Target, a DUF2175 domain-containing protein from Fervidicoccus (possibly a single domain of it): MVIKHKCIVCGRIFYDGQGYIISRGGMQLEFHSSKCLTKFFTRVFYDSSDISCLNETIKKLLKEYEELNEKRQKNIE

Starting design, a 75-residue minibinder: QIVFFFKKISPSKTEFYYRNKNGGYFVMIITKNENGTFTLTVRPASASDFEDAPKVSNDSRDARDRAFDDALKRL

The two are predicted to dock like this:
């Protein structure tokens, strides 16, 4: 069975052997391209005050991109 | 301003160094796992960590993105 992944930033589907699957603690962060990965973490580090806020910022951005991708899908439908 | 540069530590590990807008120093460590996925950890850095490497220009988002992308592709 082929494992499918969905890019956090753009919502594109990609498969094992493509893109980037990033593990941090108990989180798995998925990006179809290095550009999406870079865009995500550049913003994480820009918005974080220090290391202690890093996971919180990651979770905030995950929710933000999830909501954006849901709105895009609803607007198409 | 955020300043990015990187150091290749091993064939499977690259460290990305940056200084955030509040003057904190951080290292993002990306390690390629045997199965092709990546592990990301972050640690604080000191000013001495920044003495030995060229800095990537922080005035251009495209230059930072290209440097980051190039470092990732080398893993």
């Amino acid at each position: 069975m082929v494992i499918k992944h969905k890019c956090i930033v753009c919502g594109r589907i990609f498969y094992d052997g493509q893109g980037y699957i990033i593990s941090r603690g108990g989180m798995q962060l998925e990006f179809h391209s290095s550009k999406c990965l870079t865009k995500f973490f550049t913003r994480v580090f820009y918005d974080s005050s220090d290391i202690s806020c890093l996971n919180e910022t990651i979770k905030k951005l995950l929710k933000e991109y999830e909501e954006l991708n849901e709105k895009r899908q609803k607007n198409i439908e | 301003q955020i300043v990015f540069f990187f150091k290749k530590i091993s064939p499977s590990k690259t460290e990305f160094y940056y200084r955030n807008k509040n003057g904190g120093y951080f290292v993002m460590i990306i390690t390629k796992n045997e199965n092709g996925t990546f592990t990301l950890t972050v640690r604080p850095a000191s000013a001495s960590d920044f003495e030995d490497a060229p800095k990537v220009s922080n005035d251009s988002r495209d230059a930072r993105d290209r440097a980051f992308d190039d470092a990732l592709k080398r893993l």

The binder's fourth strand pairs with a target strand, Phe38 and Leu40 forming backbone hydrogen bonds along target Ile21 and Ser23. On the binder's sheet, Tyr18, Phe26, Met28, Leu40 and Val42 cover a hydrophobic patch of target Phe41, Phe45, Ile51 and Leu54. The binder's helix sets Phe68, Asp69 and Leu72 against target Ser34, Leu37 and Thr38.

All structures and binding effects described here are computed predictions rather than measurements. Each mutant is made from, and compared with, the best design so far, called the template. Residues belong to the binder unless identified as the target's.

## Mutant 1: S46T + F68L

S46T + F68L leaves predicted binding unchanged, and the starting design remains the template. Loop position 46 has no stable target contact as either serine or threonine. In the helix, the smaller Leu68 rests against target Thr38, as the phenylalanine does.

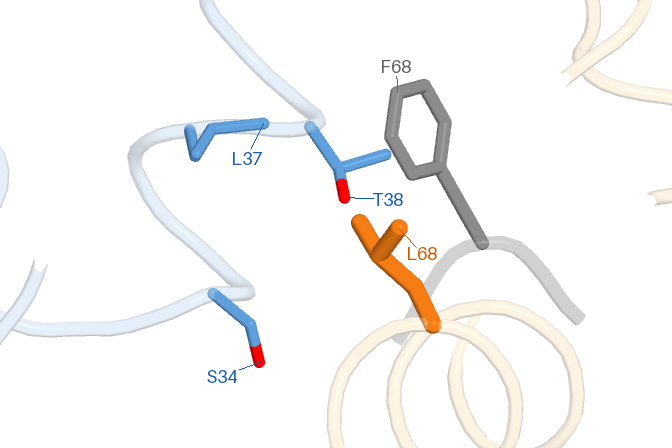
F68L is shown with the old side chain in gray, the new one in orange, and target Ser34, Leu37 and Thr38 in blue. Here and below, any dashes link polar atoms that lie close in one sampled model; the description keeps to bonds found in a majority of the models.

## Mutant 2: D59S

With D59S, the modelled interface is no better or worse, so the mutation is dropped. Neither side chain at this loop position engages the target steadily, which may be why losing the charge matters little.

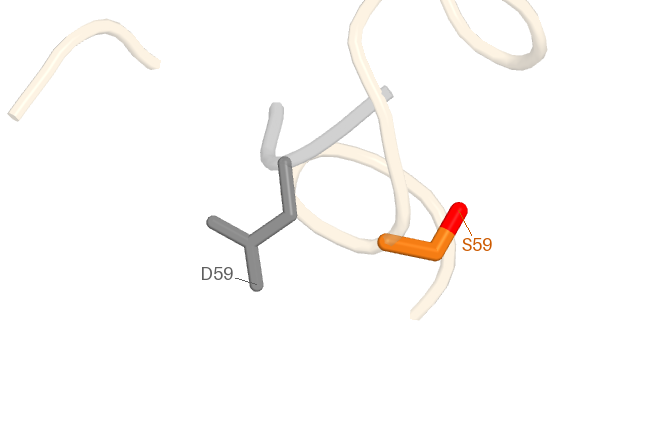
D59S has no target residue near enough to be drawn.

## Mutant 3: F26L + V42I

Predicted binding holds level with F26L + V42I, and the template stays. On the third strand, Leu26 keeps target Ile51 and trades target Asp50 for Phe45 and Leu54, while Ile42 on the neighbouring strand loses target Phe45. Hydrophobic coverage appears mainly to be redistributed.

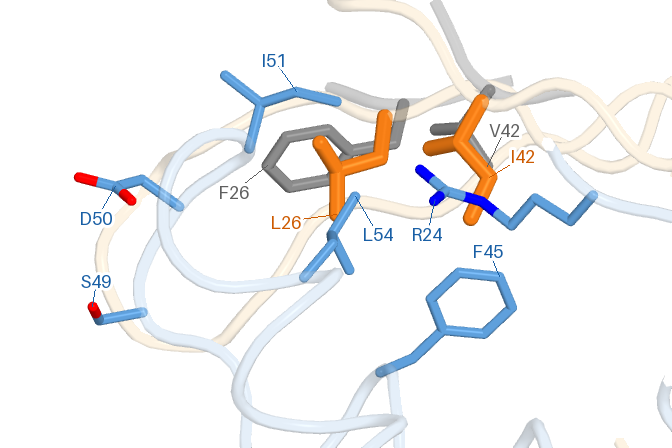
F26L + V42I appears with target Arg24, Phe45, Asp50, Ile51 and Leu54.

## Mutant 4: F26M

F26M makes no appreciable difference to predicted binding and is set aside. Methionine lies against target Asp50 and Ile51 just as phenylalanine does, suggesting that these contacts need no aromatic ring.

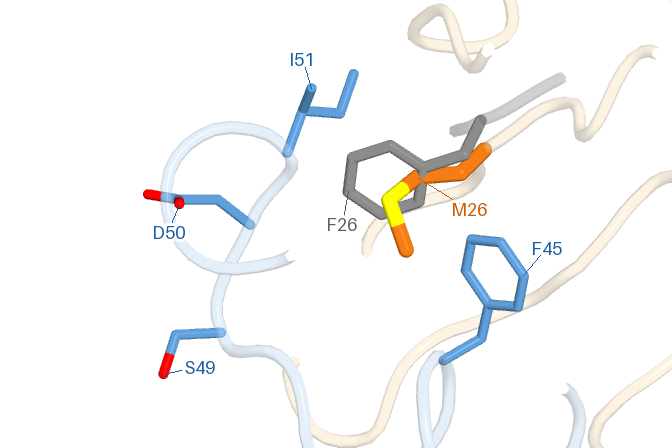
F26M is drawn beside target Phe45, Ser49, Asp50 and Ile51.

## Mutant 5: N20R

After N20R, predicted binding is unchanged, as is the template. Asn20, on the second strand, hydrogen-bonds to the backbone of target Ser49, whereas the longer arginine reaches the backbone of target Phe45, Tyr46 and Ser48. The cost of desolvating and ordering a charged side chain may offset the new bonds.

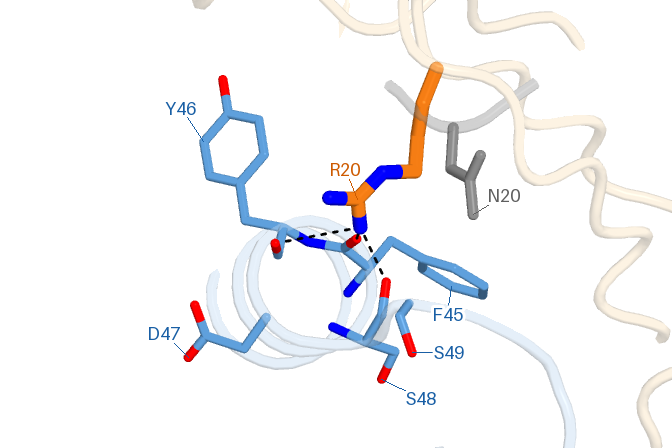
N20R is shown with the target segment from Phe45 to Ser49.

## Mutant 6: N20F

N20F improves the modelled interface, and this mutant becomes the template. The hydrogen bond to target Ser49 gives way to packing against target Phe45 and Tyr46, while Pro44 loses contact with target Ile51. Since arginine's hydrogen bonds bring no gain, burial of nonpolar surface is the likely advantage here.

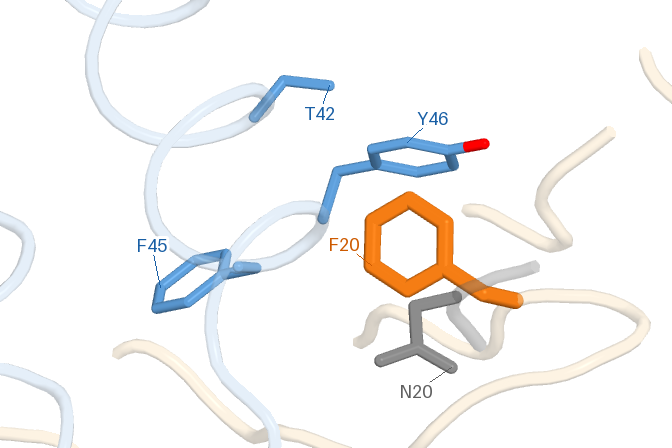
N20F is seen near target Thr42, Phe45 and Tyr46, with the old binder superimposed on the new pose.

## Mutant 7: R43V

Predicted binding is reduced by R43V, so Arg43 is retained. Either side chain at this fourth-strand position only grazes target Ile51, and Pro44 even regains its contact with that residue. The contacts do not explain the decline.

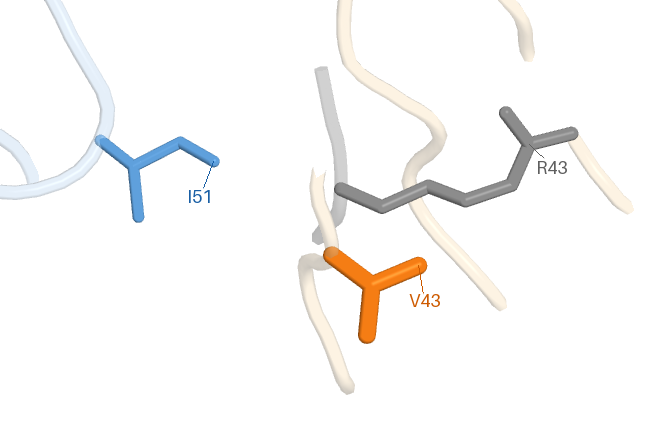
R43V is drawn next to target Ile51.

## Mutant 8: L72I

With L72I, predicted binding is improved, and the mutation joins N20F in the template. Isoleucine keeps the helix in contact with target Tyr20 and Ser34 and recovers a contact with target Leu37 seen in the starting design. Phe26 also gains target Leu54, and Phe68 gains target Phe45, so the altered branching may seat the whole binder more snugly.

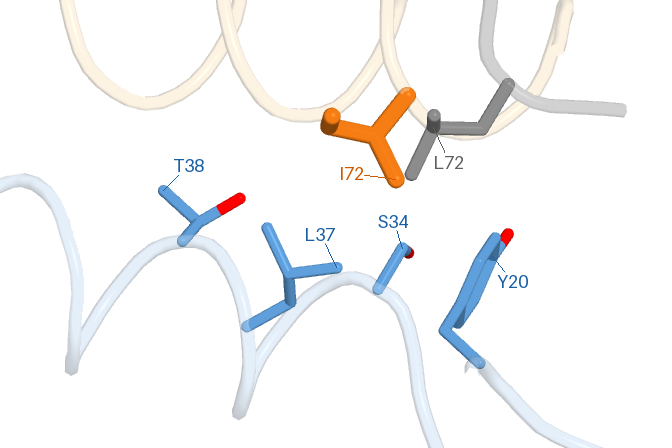
L72I appears among target Tyr20, Ser34, Leu37 and Thr38.

## Mutant 9: N22S

N22S is neutral for predicted binding and is not kept. In this loop, asparagine only brushes target Ser49, whereas serine hydrogen-bonds to its backbone. The bond may be worth little because water can satisfy the same groups.

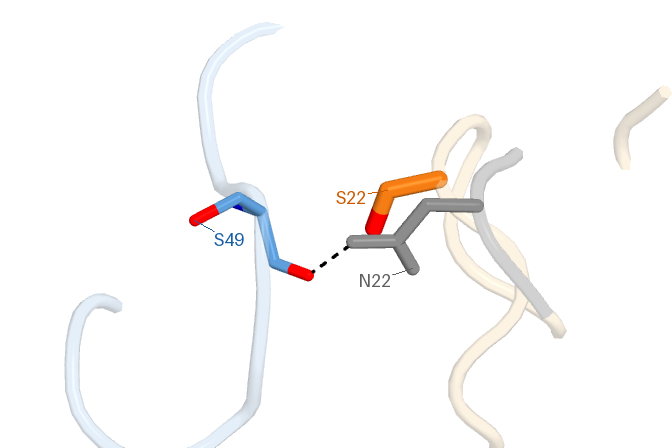
N22S is shown beside target Ser49.

## Mutant 10: T39Y

The modelled interface neither improves nor deteriorates with T39Y, and the template stands. Thr39 lies in the pairing strand but scarcely meets target Ser23, and tyrosine adds only a glancing contact with target Ile22. New hydrogen bonds from the Phe38 and Leu40 backbones to target Ser23 and Arg24 bring no evident benefit.

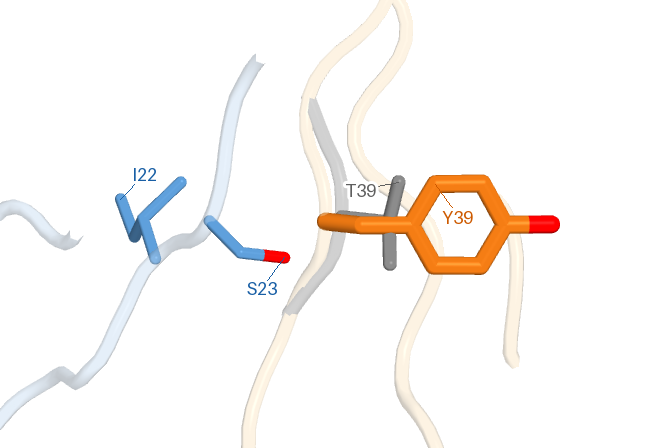
T39Y is drawn with target Ile22 and Ser23.

## Mutant 11: M28Q + T39D

The modelled interface deteriorates with M28Q + T39D, and both are discarded. Gln28 still meets target Phe45 and Asp39 still skims target Ser23, but Phe26, Val42 and Phe68 lose target Leu54, Arg24 and Phe45, respectively. A polar amide on the hydrophobic patch or aspartate's poor strand propensity could be responsible, and the two cannot be separated.

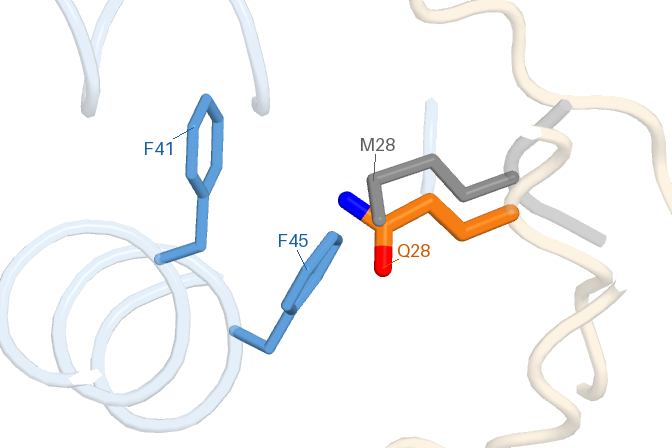
M28Q appears with target Phe41 and Phe45.

## Mutant 12: F68H

F68H leaves predicted binding about where it was, so Phe68 stays. Phenylalanine spans target Leu37, Thr38, Phe41 and Phe45, whereas histidine hydrogen-bonds to target Thr38 and lies against it and target Thr42. The polar bond may compensate for lost packing, although Phe20 also shifts, from the target's Ser48–Asp50 loop, where it sits in this template, back to target Phe45 and Tyr46.

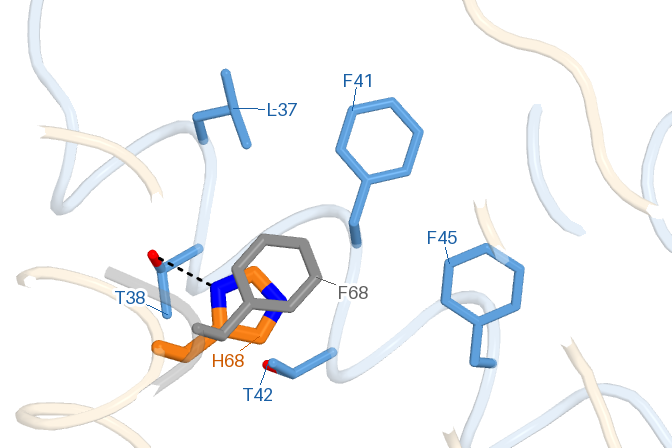
F68H is shown with target Leu37, Thr38, Phe41, Thr42 and Phe45.

## Mutant 13: T37S

Predicted binding is unaffected by T37S, which is not adopted. Serine preserves this fourth-strand contact with target Ile21, so threonine's methyl group seems dispensable.

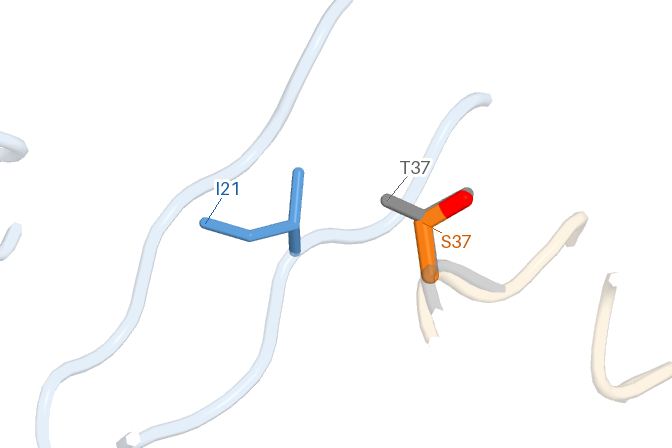
T37S is drawn beside target Ile21.

## Mutant 14: T39R

T39R yields unchanged predicted binding, and threonine is retained. Like tyrosine, arginine makes only marginal contact with target Ile22 and Ser23. Tolerance of such different residues suggests that this side chain contributes little directly to the interface.

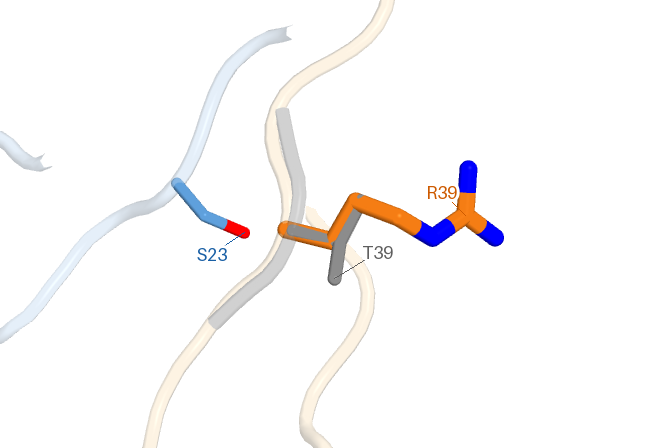
T39R appears next to target Ser23.

## Mutant 15: P44V + L75M

P44V + L75M sharply reduces predicted binding and is rejected. Val44 keeps proline's contact with target Ile51, and terminal Met75 loses only a faint contact with target Tyr20. Further away, Phe20 and Phe26 separate from target Leu54, and Phe68 from target Phe45. Proline's rigidity may help position the sheet, but neither mutation is tested alone.

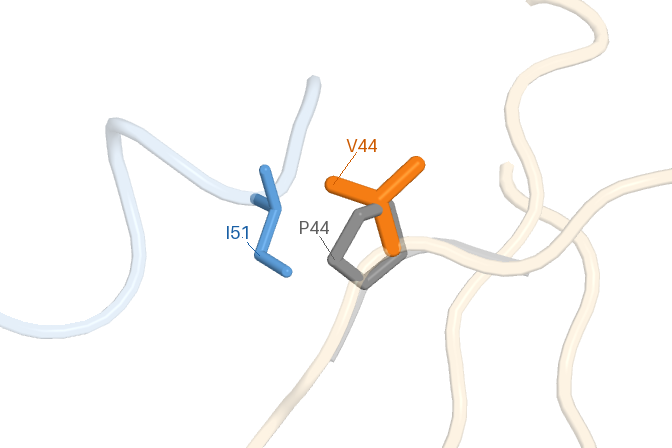
P44V is shown with target Ile51.

## Mutant 16: Y18L + T37E

For Y18L + T37E, predicted binding is reduced, and the template is kept. Leu18, on the second strand, still contacts target Phe45, but Glu37 largely withdraws from target Ile21. Phe20 also loses target Leu54, and Val42 loses target Arg24. The cause could be the missing aromatic ring, a charge beside a nonpolar residue, or both.

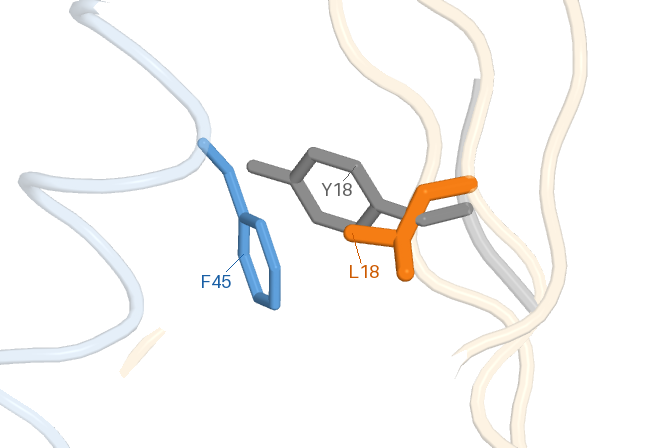
Y18L is drawn next to target Phe45.

## Mutant 17: F26M + V42T

The modelled interface improves with F26M + V42T, and both enter the template. Met26 preserves the contacts with target Phe45, Ile51 and Leu54. Thr42, similar in shape to valine, still meets target Ile51 and Leu54 and now hydrogen-bonds to target Arg24. That bond is a plausible source of the gain, but V42T is not tested alone, and the neutral result for F26M comes from an earlier template.

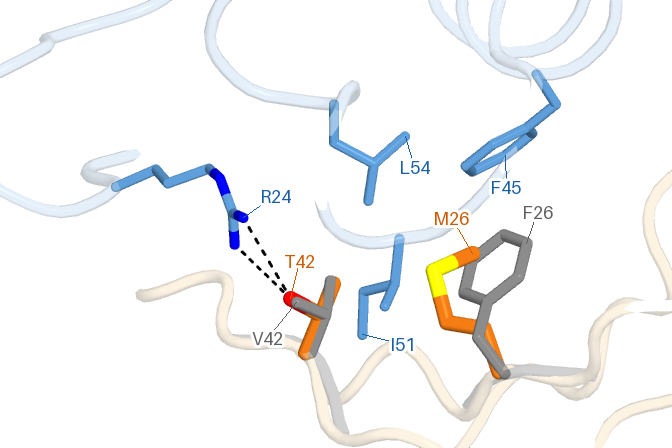
F26M + V42T appears with target Arg24, Phe45, Ile51 and Leu54.

## Mutant 18: L40R + R43A

With L40R + R43A, the modelled interface deteriorates severely, and neither is kept. In the template, Leu40 nestles among target Ile22, Arg24 and Phe41, while Arg43 hardly reaches target Ile51. The mutant cannot be placed reliably on the target, so its contacts are unknown. Burying a positive charge beside target Arg24 is probably costly, but losing Arg43 may also contribute, as R43V is unfavorable by itself.

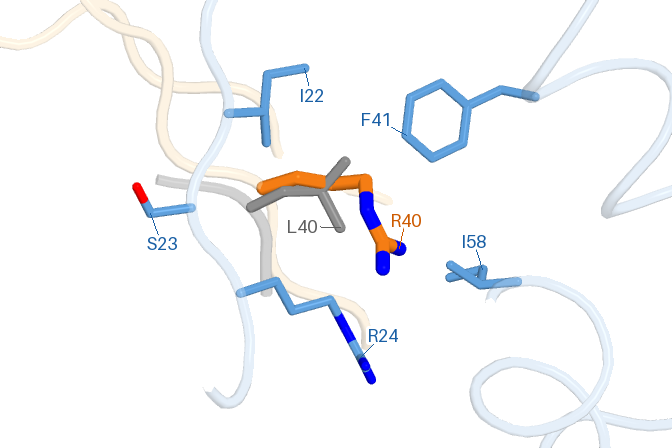
L40R is shown with target Ile22, Ser23, Arg24, Phe41 and Ile58.

## Mutant 19: F16I

F16I leaves predicted binding unchanged and is not carried forward. Neither residue at this second-strand position contacts the target consistently. Elsewhere, Tyr18 gains a hydrogen bond to the backbone of target Phe45, and Asp65 one to target Thr42, without net benefit.

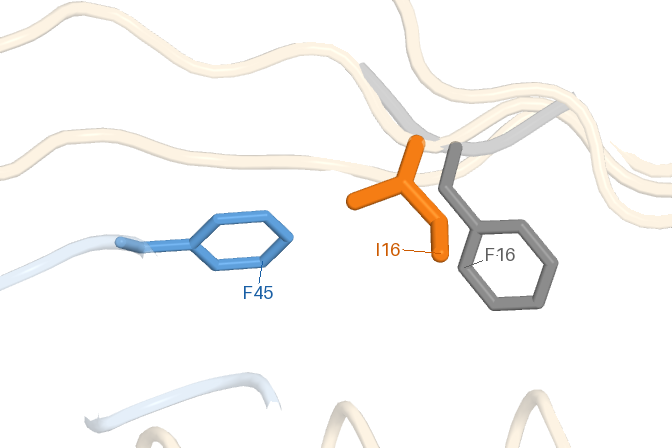
F16I is drawn with target Phe45.

## Final design

The best design is mutant 17, which carries N20F + F26M + V42T + L72I. Its interface is modelled with confidence, and its predicted binding is greatly improved over the start.

Final sequence: QIVFFFKKISPSKTEFYYRFKNGGYMVMIITKNENGTFTLTTRPASASDFEDAPKVSNDSRDARDRAFDDAIKRL

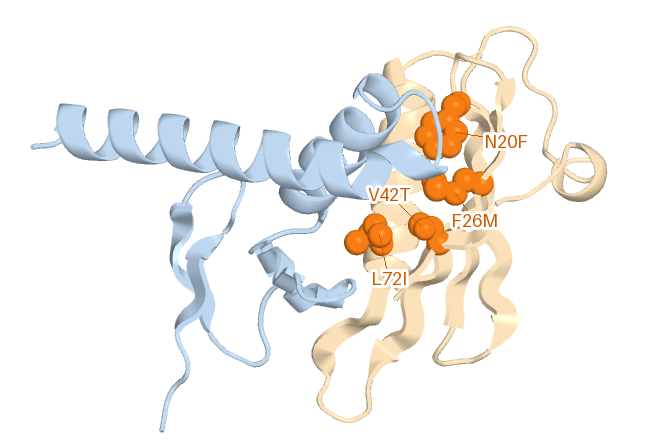
The final complex shows the target in pale blue and the binder in pale orange, with the side chains changed from the start as orange spheres.

## What the target wants

The predictions favor a binder strand paired with target Ile21 and Ser23, with hydrophobic Phe38 and Leu40 covering the adjacent side chains. They also favor largely nonpolar coverage of target Phe45, Ile51 and Leu54, supplied by Tyr18, Phe20, Met26 and Met28. At position 20, an aromatic ring does better than the hydrogen-bonding side chains tried. Threonine at 42, introduced with Met26, suits the edge of this patch, combining packing with a hydrogen bond to target Arg24.

On the helix, isoleucine is preferred to leucine at 72, Asp69 hydrogen-bonds to target Ser34, and position 68 accepts phenylalanine, leucine or histidine against target Thr38. Added hydrogen bonds alone often bring no predicted gain.

The predictions argue against replacing Arg43 with valine, despite its slight contact. With less certainty, because these mutations come in pairs, they discourage a positive charge at 40, acidic residues at 37 or 39, a polar residue at 28, and replacement of Tyr18, Pro44 or Leu75.